Designing a nanobody against a peptidase C39-like domain

The surface our nanobody covers is a patchwork of loops, helices and strands, with aromatic, aliphatic and charged side chains close together. It belongs to a peptidase C39-like domain-containing protein from the Terrabacteria group.

Target sequence: MQPTQLAVNLIKQMPELPTGCEITAVTMMLQYAGQPVDKVTLAHEMPYDDSDWNKGFVGDPFTENGDSIYPPALVGLVTKYAGHAVDLSGKSITQLKQFLAEKQHPIVVWVGQFDGFATHALVMTGFDDQQIYYNDCWTGERTFMSTEGFEQIRLKKMKLAISY

Starting nanobody: QVQLQESGGGLVQAGGSLRLSCAASGNKFPFAIMGWYRQAPGKEREFVAAIFLSGYSYYADSVKGRFTISRDNAKNTVYLQMNSLKPEDTAVYYCASTSPDYWGQGTQVTVSS

Computed backbone of the complex, before any changes:
């Protein structure tokens, strides 16, 4: 499998979106898809729900009192802007690498107990033989970790993932 | 405070079926997502299936079409119906939850040829 690195814009979630990691990650992915969107606009546009992360964002991403949103609730928004959405939840890291190399699309992944969050979202932007490359909207970094380390943090959030 | 207890494992011939159960106890049910993982000897733990509180579910490709996850929120229980079992399905099966995160102790499934 050939190494891949995608030039995905880096967007910080702070200061506007203290708990808006998922929608900031989706914004980075949609900008890579050529869409002129920003995180605040998409944070207003995404669905909201009182209690079901599958239906919409629970809480308020503009404050510290936000909870989360999961891939099923984001399919409509991603489809609106990218024309197509792919729910990659449950896929192995090998399958995500194959998708990234074949489609040349970044992947929004959910991770657990990372950057001080019980649930956080990253944008997988590439890989090589040993490492996964990603954008982190909390730290404001383009960075990497071992493939094994990346899988450990994905495992904690049931391998939730979405792309287009 | 929260405990996840798996049951229903055992020995079964290839092509057979088993139904695993995971009973959750504690005062903070329901969980947002419950799921199953498995680990064969000498291999890394792998994802099998997960189900949201709403009933939305998803599967690893290796089990799709053969395994079905379901939940009974009144009983705080999640199930894994495993059909058309293969020797490669042999593993310890772990129940897990997220929001909040807990793990069960595992139940052995052995599929003989």
């Amino acid at each position: 499998m050939q190494p891949t690195q995608l030039a995905v814009n880096l967007i910080k979630q702070m200061p506007e979106l203290p708990t808006g990691c998922e929608i900031t990650a989706v914004t980075m992915m949609l900008q890579y898809a050529g869409q002129p969107v920003d995180k605040v606009t998409l944070a207003h546009e995404m669905p909201y729900d009182d209690s079901d992360w599958n239906k919409g964002f629970v809480g308020d991403p503009f404050t510290e009192n936000g909870d989360s949103i999961y891939p099923p609730a984001l399919v409509g928004l991603v489809t609106k802007y990218a024309g197509h959405a792919v729910d990659l939840s449950g896929k192995s890291i090998t399958q995500l690498k194959q998708f990234l190399a074949e489609k040349q699309h970044p992947i929004v992944v959910w991770v657990g107990q990372f950057d001080g969050f019980a649930t956080h979202a990253l944008v997988m932007t590439g890989f090589d033989d040993q490492q996964i490359y990603y954008n982190d909207c909390w730290t404001g970094e383009r960075t990497f970790m071992s493939t094994e380390g990346f899988e450990q943090i994905r495992l904690k959030k049931m391998k939730l993932a979405i792309s287009y | 405070q929260v405990q996840l207890q798996e049951s229903g494992g055992g020995l079964v011939q290839a092509g057979g079926s088993l139904r695993l159960s995971c009973a959750a106890s504690g005062n903070k049910f329901p969980f947002a997502i419950m799921g199953w993982y498995r680990q064969a000897p000498g291999k890394e733990r792998e994802f099998v299936a997960a189900i949201f509180l709403s009933g939305y579910s998803y599967y690893a490709d290796s089990v799709k079409g053969r395994f079905t996850i379901s939940r009974d929120n009144a009983k705080n229980t999640v199930y894994l119906q495993m059909n058309s079992l293969k020797p490669e399905d042999t593993a310890v099966y772990y129940c897990a939850s997220t929001s909040p995160d807990y793990w069960g102790q595992g139940t052995q499934v052995t599929v003989s040829s």

Every complex here is modelled, and every binding outcome is predicted rather than measured. Residues are numbered sequentially along each chain, without an antibody numbering scheme. Swaps are always in the binder, and each trial is built on and compared with the incumbent, the best design so far.

1. What's the likely effect of Ala32→Val in CDR1 with Phe52→Glu in CDR2? Prediction: likely a loss in binding. Neither the start nor this variant settles into a reliable position on the target, so contacts cannot tell us why. Trading an aromatic ring for a charge may cost useful nonpolar surface, but the bulkier valine could also matter.

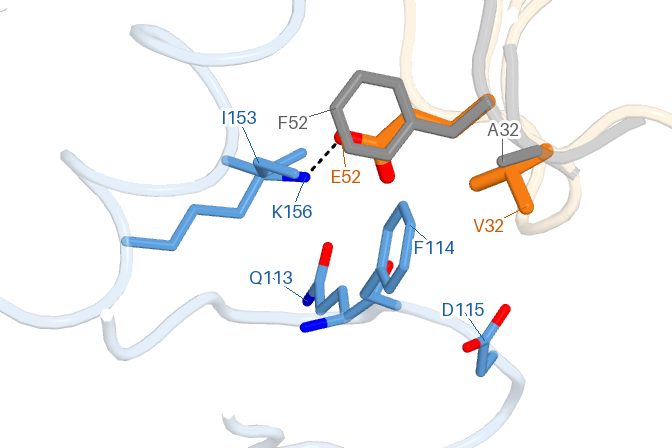
Ala32→Val and Phe52→Glu near target Phe114, Asp115 and Lys156, with the old binder laid onto the new pose, old side chains gray, new ones orange and target residues blue. The close-ups each come from a single predicted structure, whose polar contacts are dashed; the text follows the consensus of the predictions, so the two can differ.

2. Where would you sort Ala50→Leu with Tyr56→Lys, both in CDR2: stronger binder, weaker binder, or no change? Prediction: weaker binder. One swap adds bulk and the other replaces a ring with a flexible positive side chain. The binder's placement remains uncertain, leaving the loss unexplained, and the start stays the incumbent.

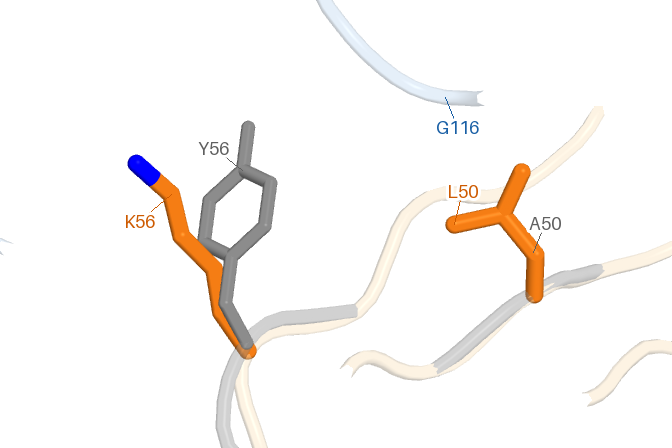
Ala50→Leu and Tyr56→Lys with target Gly116, the old binder laid onto the new pose.

3. So if I introduce Ile33→Leu in CDR1 and Ser99→Glu in CDR3, does binding go down? Prediction: no, it goes up sharply. Where there was no dependable pose, there now is one. Leu33 rests against target Met158 and Leu160, while Glu99 hydrogen-bonds to target Thr119 and forms a salt bridge with target Lys157. The nonpolar fit and polar pairing plausibly outweigh repulsion from nearby target Asp67, though we cannot divide the credit. Both swaps carry forward.

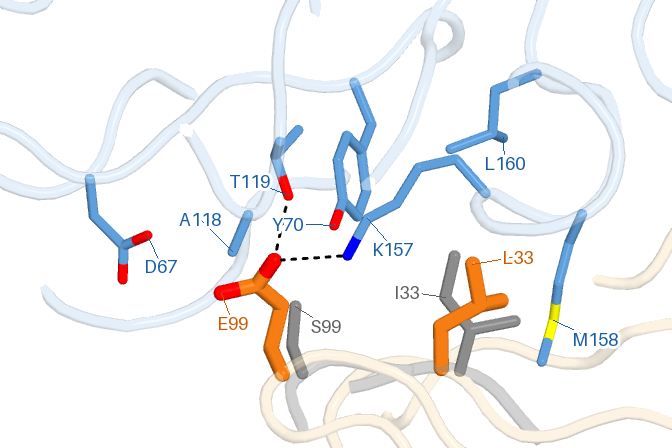
Ile33→Leu and Ser99→Glu among target Asp67, Thr119, Lys157, Met158 and Leu160.

4. Suppose someone swaps in Leu53→Ser and Tyr56→His, both in CDR2. Would that be an upgrade for binding? Prediction: yes, a large upgrade. Leu53 has no lasting partner, whereas Ser53 hydrogen-bonds to target Asp52. His56 gives up the tyrosine's contact with target Pro72 and its hydrogen bond to target Asp87. Elsewhere, binder Leu33 and Glu99 both gain contact with target Tyr70, and binder Asp61 loses its salt bridge to target Lys91. The binder may be reseating in a way that repays those losses. Both swaps join the incumbent.

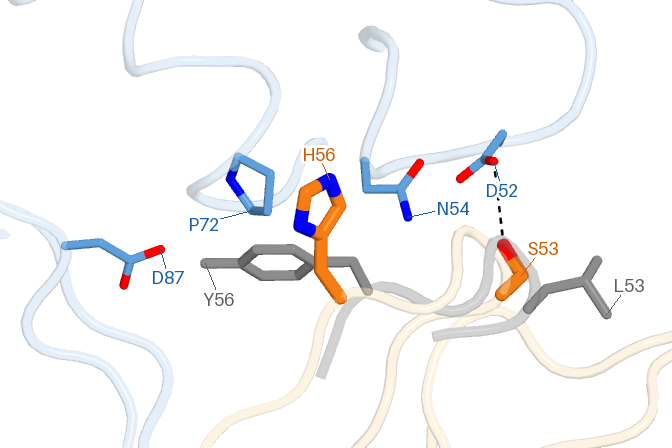
Leu53→Ser and Tyr56→His with target Asp52, Asn54, Pro72 and Asp87.

5. What's the likely effect of Tyr59→Phe in CDR2 with Asp101→Ser in CDR3? Prediction: likely no real change in binding. Either ring at 59 only grazes target Gly90. Asp101's salt bridge to target Lys157 gives way to faint serine contacts with that lysine and target Lys156. Binder Lys28 replaces Ala32 against target Trp53, and binder Phe31 meets target Ser51 and Asp52. Either the bridge is worth little or these gains offset it. The incumbent stays.

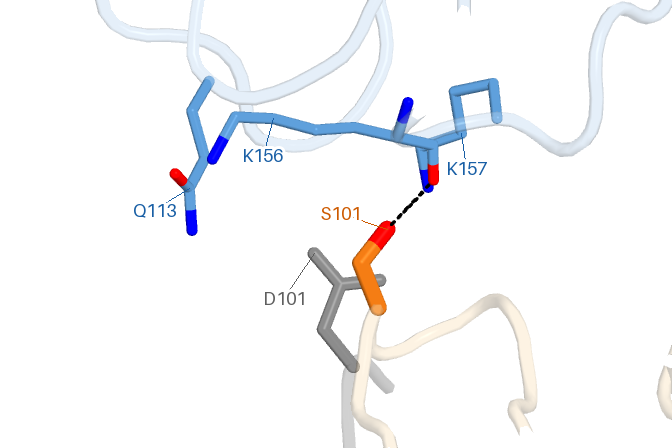
Asp101→Ser near target Gln113, Lys156 and Lys157.

6. Which bin takes the CDR2 pair Phe52→Ile and Tyr58→Phe: stronger, weaker, or no change? Prediction: a much weaker binder. In the incumbent, Phe52 lies against target Asn54, Tyr70, Pro72 and Leu160. Tyr58 covers target Ser89, Gly90, Met158 and Leu160, and hydrogen-bonds to that methionine's backbone. The variant cannot be placed reliably, perhaps because isoleucine lacks the flat ring, because phenylalanine lacks the hydroxyl, or both.

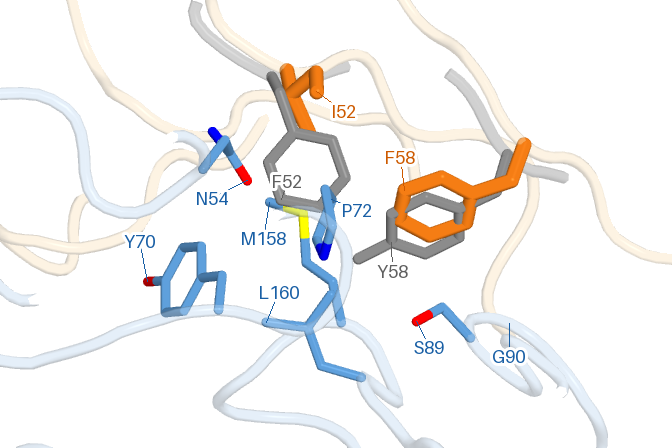
Phe52→Ile and Tyr58→Phe among target Tyr70, Pro72, Met158 and Leu160.

7. If I introduce Leu33→Met in CDR1 and Ser54→Met in CDR2, does binding go down? Prediction: yes, it drops steeply. Met33 keeps leucine's partners, target Tyr70, Met158 and Leu160. Met54 reaches target Lys55, where serine has no regular contact. These contacts do not explain the drop, although holding flexible methionines still may carry a cost.

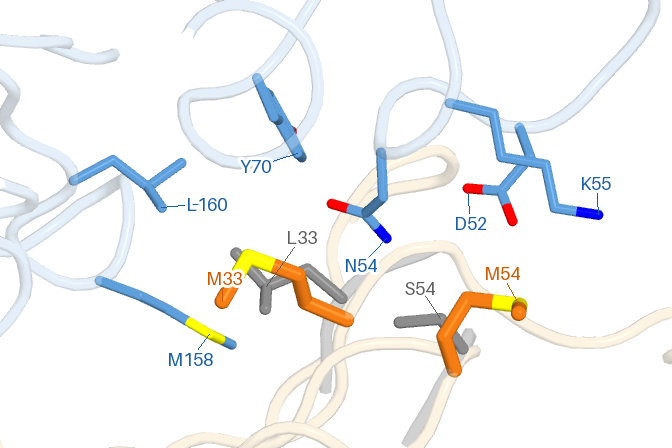
Leu33→Met and Ser54→Met with target Lys55, Tyr70, Met158 and Leu160.

8. Suppose we put Phe52→Ala and Tyr58→Glu into CDR2. Is that an upgrade for binding? Prediction: no, a severe downgrade. The two rings that span the target from Tyr70 and Pro72 to Gly90 and Met158 are gone, and no convincing pose remains. Alanine probably leaves a gap, and glutamate brings charge to a largely nonpolar patch.

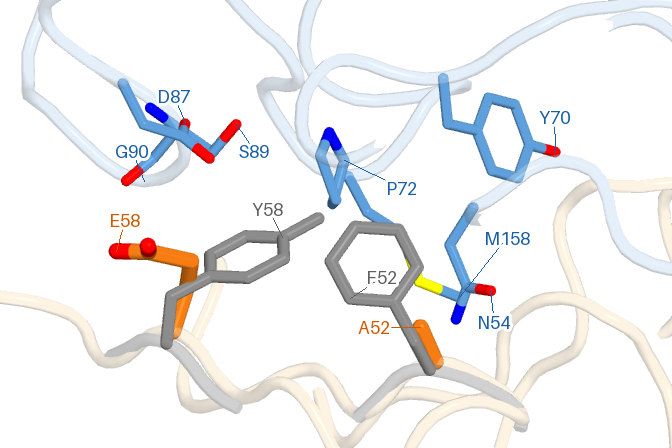
Phe52→Ala and Tyr58→Glu laid onto the earlier design's pose, near target Tyr70, Pro72, Gly90 and Met158.

9. What should we expect from Thr98→Val with Glu99→Phe in CDR3? Prediction: likely a large loss in binding. Thr98 hydrogen-bonds to target Lys157, while Glu99 bonds to target Thr119 and nestles against target Trp53 and Tyr70. Neither new side chain can form such hydrogen bonds, which may be why the variant finds no clear seat.

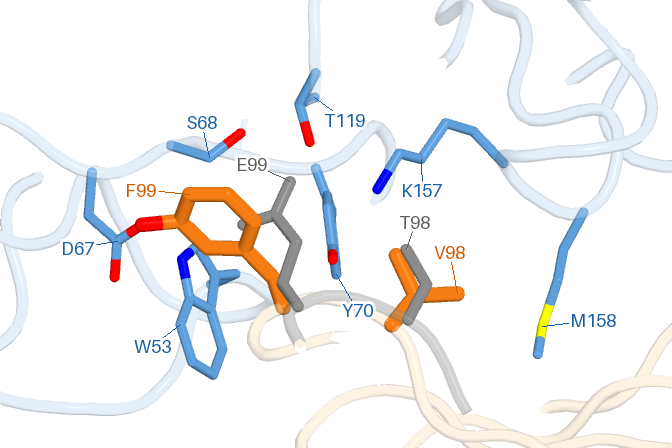
Thr98→Val and Glu99→Phe among target Trp53, Tyr70, Thr119 and Lys157.

10. How would you sort Ser54→Gly with Tyr59→Met in CDR2: stronger binder, weaker binder, or no change? Prediction: no change to speak of. Neither serine nor glycine at 54 engages the target consistently, and methionine, like tyrosine, merely brushes target Gly90. Binder Ala32 gains contact with target Tyr70 without evident benefit. Both swapped positions seem peripheral, and the incumbent stays.

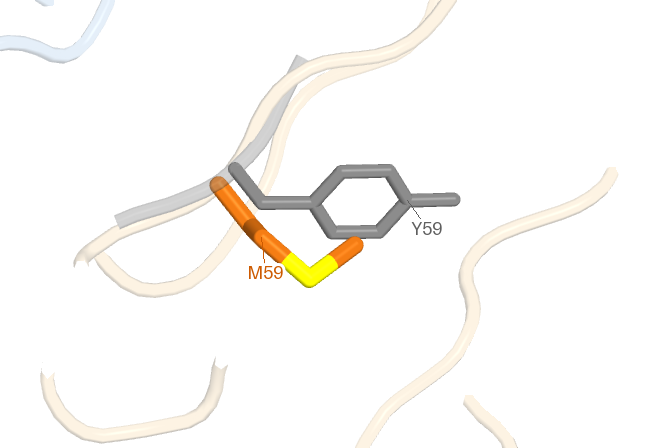
Tyr59→Met, with no target residue close enough to be drawn.

11. So if I introduce Ser54→Thr in CDR2 and Glu99→Arg in CDR3, does binding go down? Prediction: yes, it drops a long way. Arg99 turns a like-charge encounter with target Asp67 into a salt bridge and still meets target Trp53. But it loses glutamate's contacts with target Tyr70 and Thr119, hydrogen bond included, and binder Leu33 also leaves that tyrosine. Thr54 adds only glancing contact with target Asp52 and Asn54. Pairing the charges seems not to repay the lost fit, though threonine may share the blame.

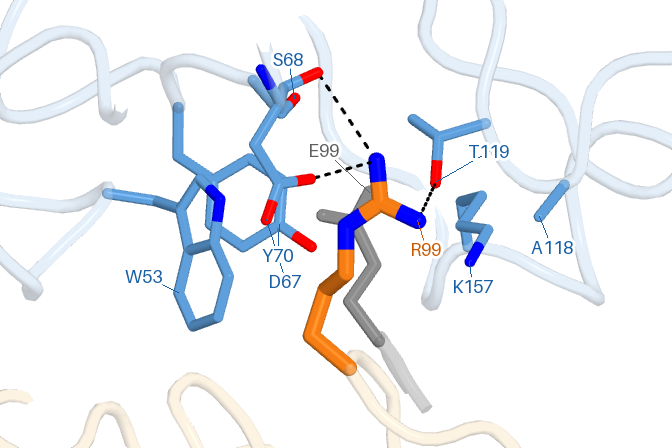
Glu99→Arg among target Trp53, Asp67, Tyr70 and Thr119.

12. Suppose someone swaps in Leu33→Phe in CDR1 and Tyr58→Phe in CDR2. Would binding get an upgrade? Prediction: no, a major downgrade. The variant has no trustworthy pose. A ring may crowd leucine's space between target Tyr70, Met158 and Leu160, and Phe58 has no hydroxyl to offer the backbone of target Met158. Tyr58→Phe also features in trial 6, but neither trial isolates it.

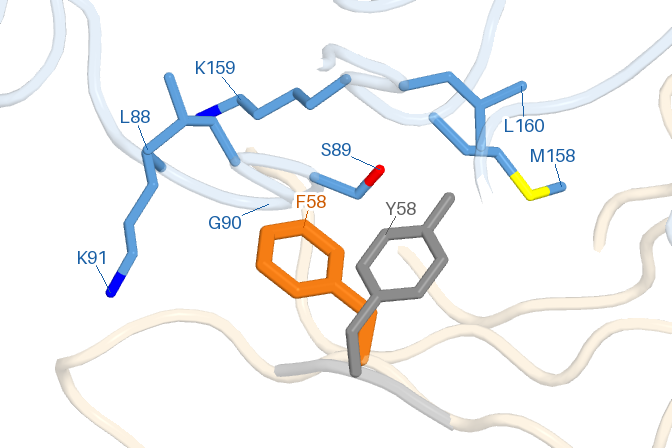
Tyr58→Phe laid onto the earlier design's pose, beside target Ser89, Gly90, Met158 and Leu160.

13. What's the likely effect of Ser53→Ala in CDR2 with Thr98→Ser in CDR3? Prediction: likely a heavy loss in binding. Ala53 forfeits the hydrogen bond to target Asp52 and only skims target Asn54. Ser98 bonds to target Tyr70 instead of Lys157 and leans on target Met158. These small swaps suggest that particular hydrogen bonds matter, without telling us which.

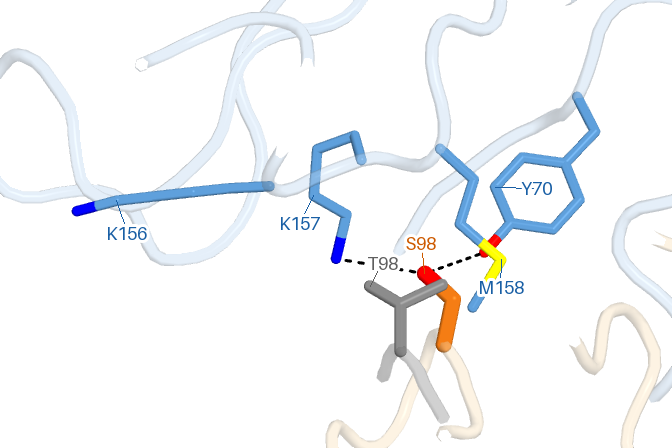
Thr98→Ser with target Tyr70, Lys156, Lys157 and Met158.

14. Stronger, weaker, or no change: where do Leu33→Met in CDR1 and Ser54→Tyr in CDR2 together belong? Prediction: a far weaker binder. Met33 again keeps leucine's neighbours. Tyr54, unlike serine, rests on target Asn54, and binder Thr98 gains packing against target Lys157, but binder Tyr58 parts from target Leu160. As in trial 7, either methionine at 33 or bulk at 54 could be responsible.

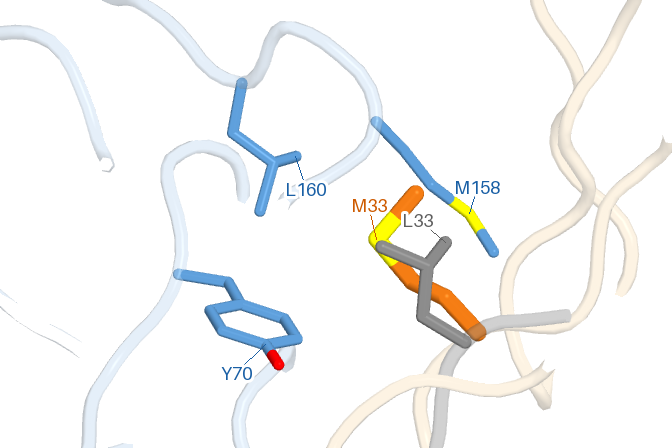
Leu33→Met beside target Tyr70, Met158 and Leu160.

15. If I introduce Ala96→His and Glu99→Met in CDR3, does binding go down? Prediction: yes, it falls sharply. The binder's position becomes uncertain. Ala96 just reaches target Met158, so histidine may be too large there. Methionine resembles glutamate in length but is a poor substitute for its hydrogen bond to target Thr119.

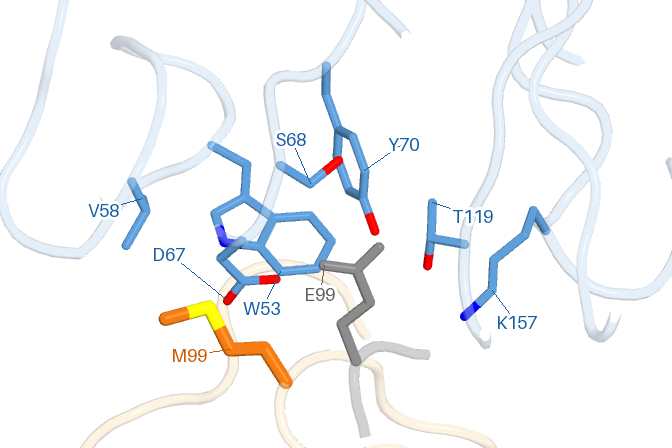
Glu99→Met among target Trp53, Asp67, Tyr70 and Thr119.

The best design is the incumbent from trial 4, carrying Ile33→Leu, Leu53→Ser, Tyr56→His and Ser99→Glu. It is predicted to bind far better than the start, with a confidently modelled interface.

Final nanobody: QVQLQESGGGLVQAGGSLRLSCAASGNKFPFALMGWYRQAPGKEREFVAAIFSSGHSYYADSVKGRFTISRDNAKNTVYLQMNSLKPEDTAVYYCASTEPDYWGQGTQVTVSS

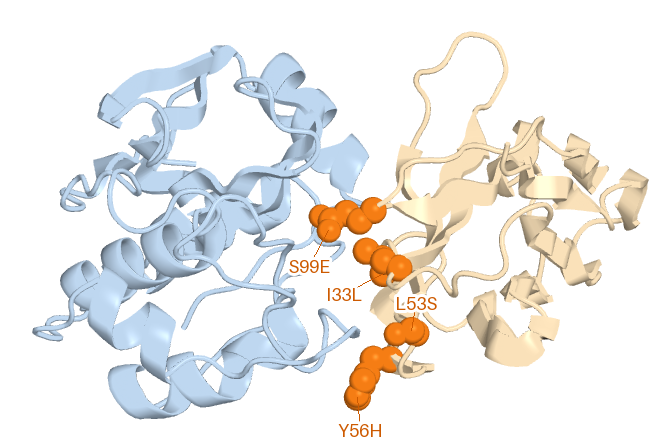
The whole final complex, target pale blue and binder pale orange, with side chains that differ from the start as orange spheres.

What, then, does this target want? The predictions favor nonpolar cover over target Tyr70, Met158 and Leu160, supplied by binder Leu33 and the rings of Phe52 and Tyr58, the latter with its hydroxyl. Binder framework residues Tyr37 and Phe47 also meet target Met158, though no trial tests them.

Around that core, the predictions favor hydrogen bonds from binder Ser53, Thr98 and Glu99 to target Asp52, Lys157 and Thr119, respectively. Binder positions 59 and 101 look more forgiving. Because every swap comes paired, the cautions are inferences: avoid stripping the binder's central rings, replacing Leu33 or enlarging Ser54, and avoid giving up Glu99 merely because a like charge sits nearby.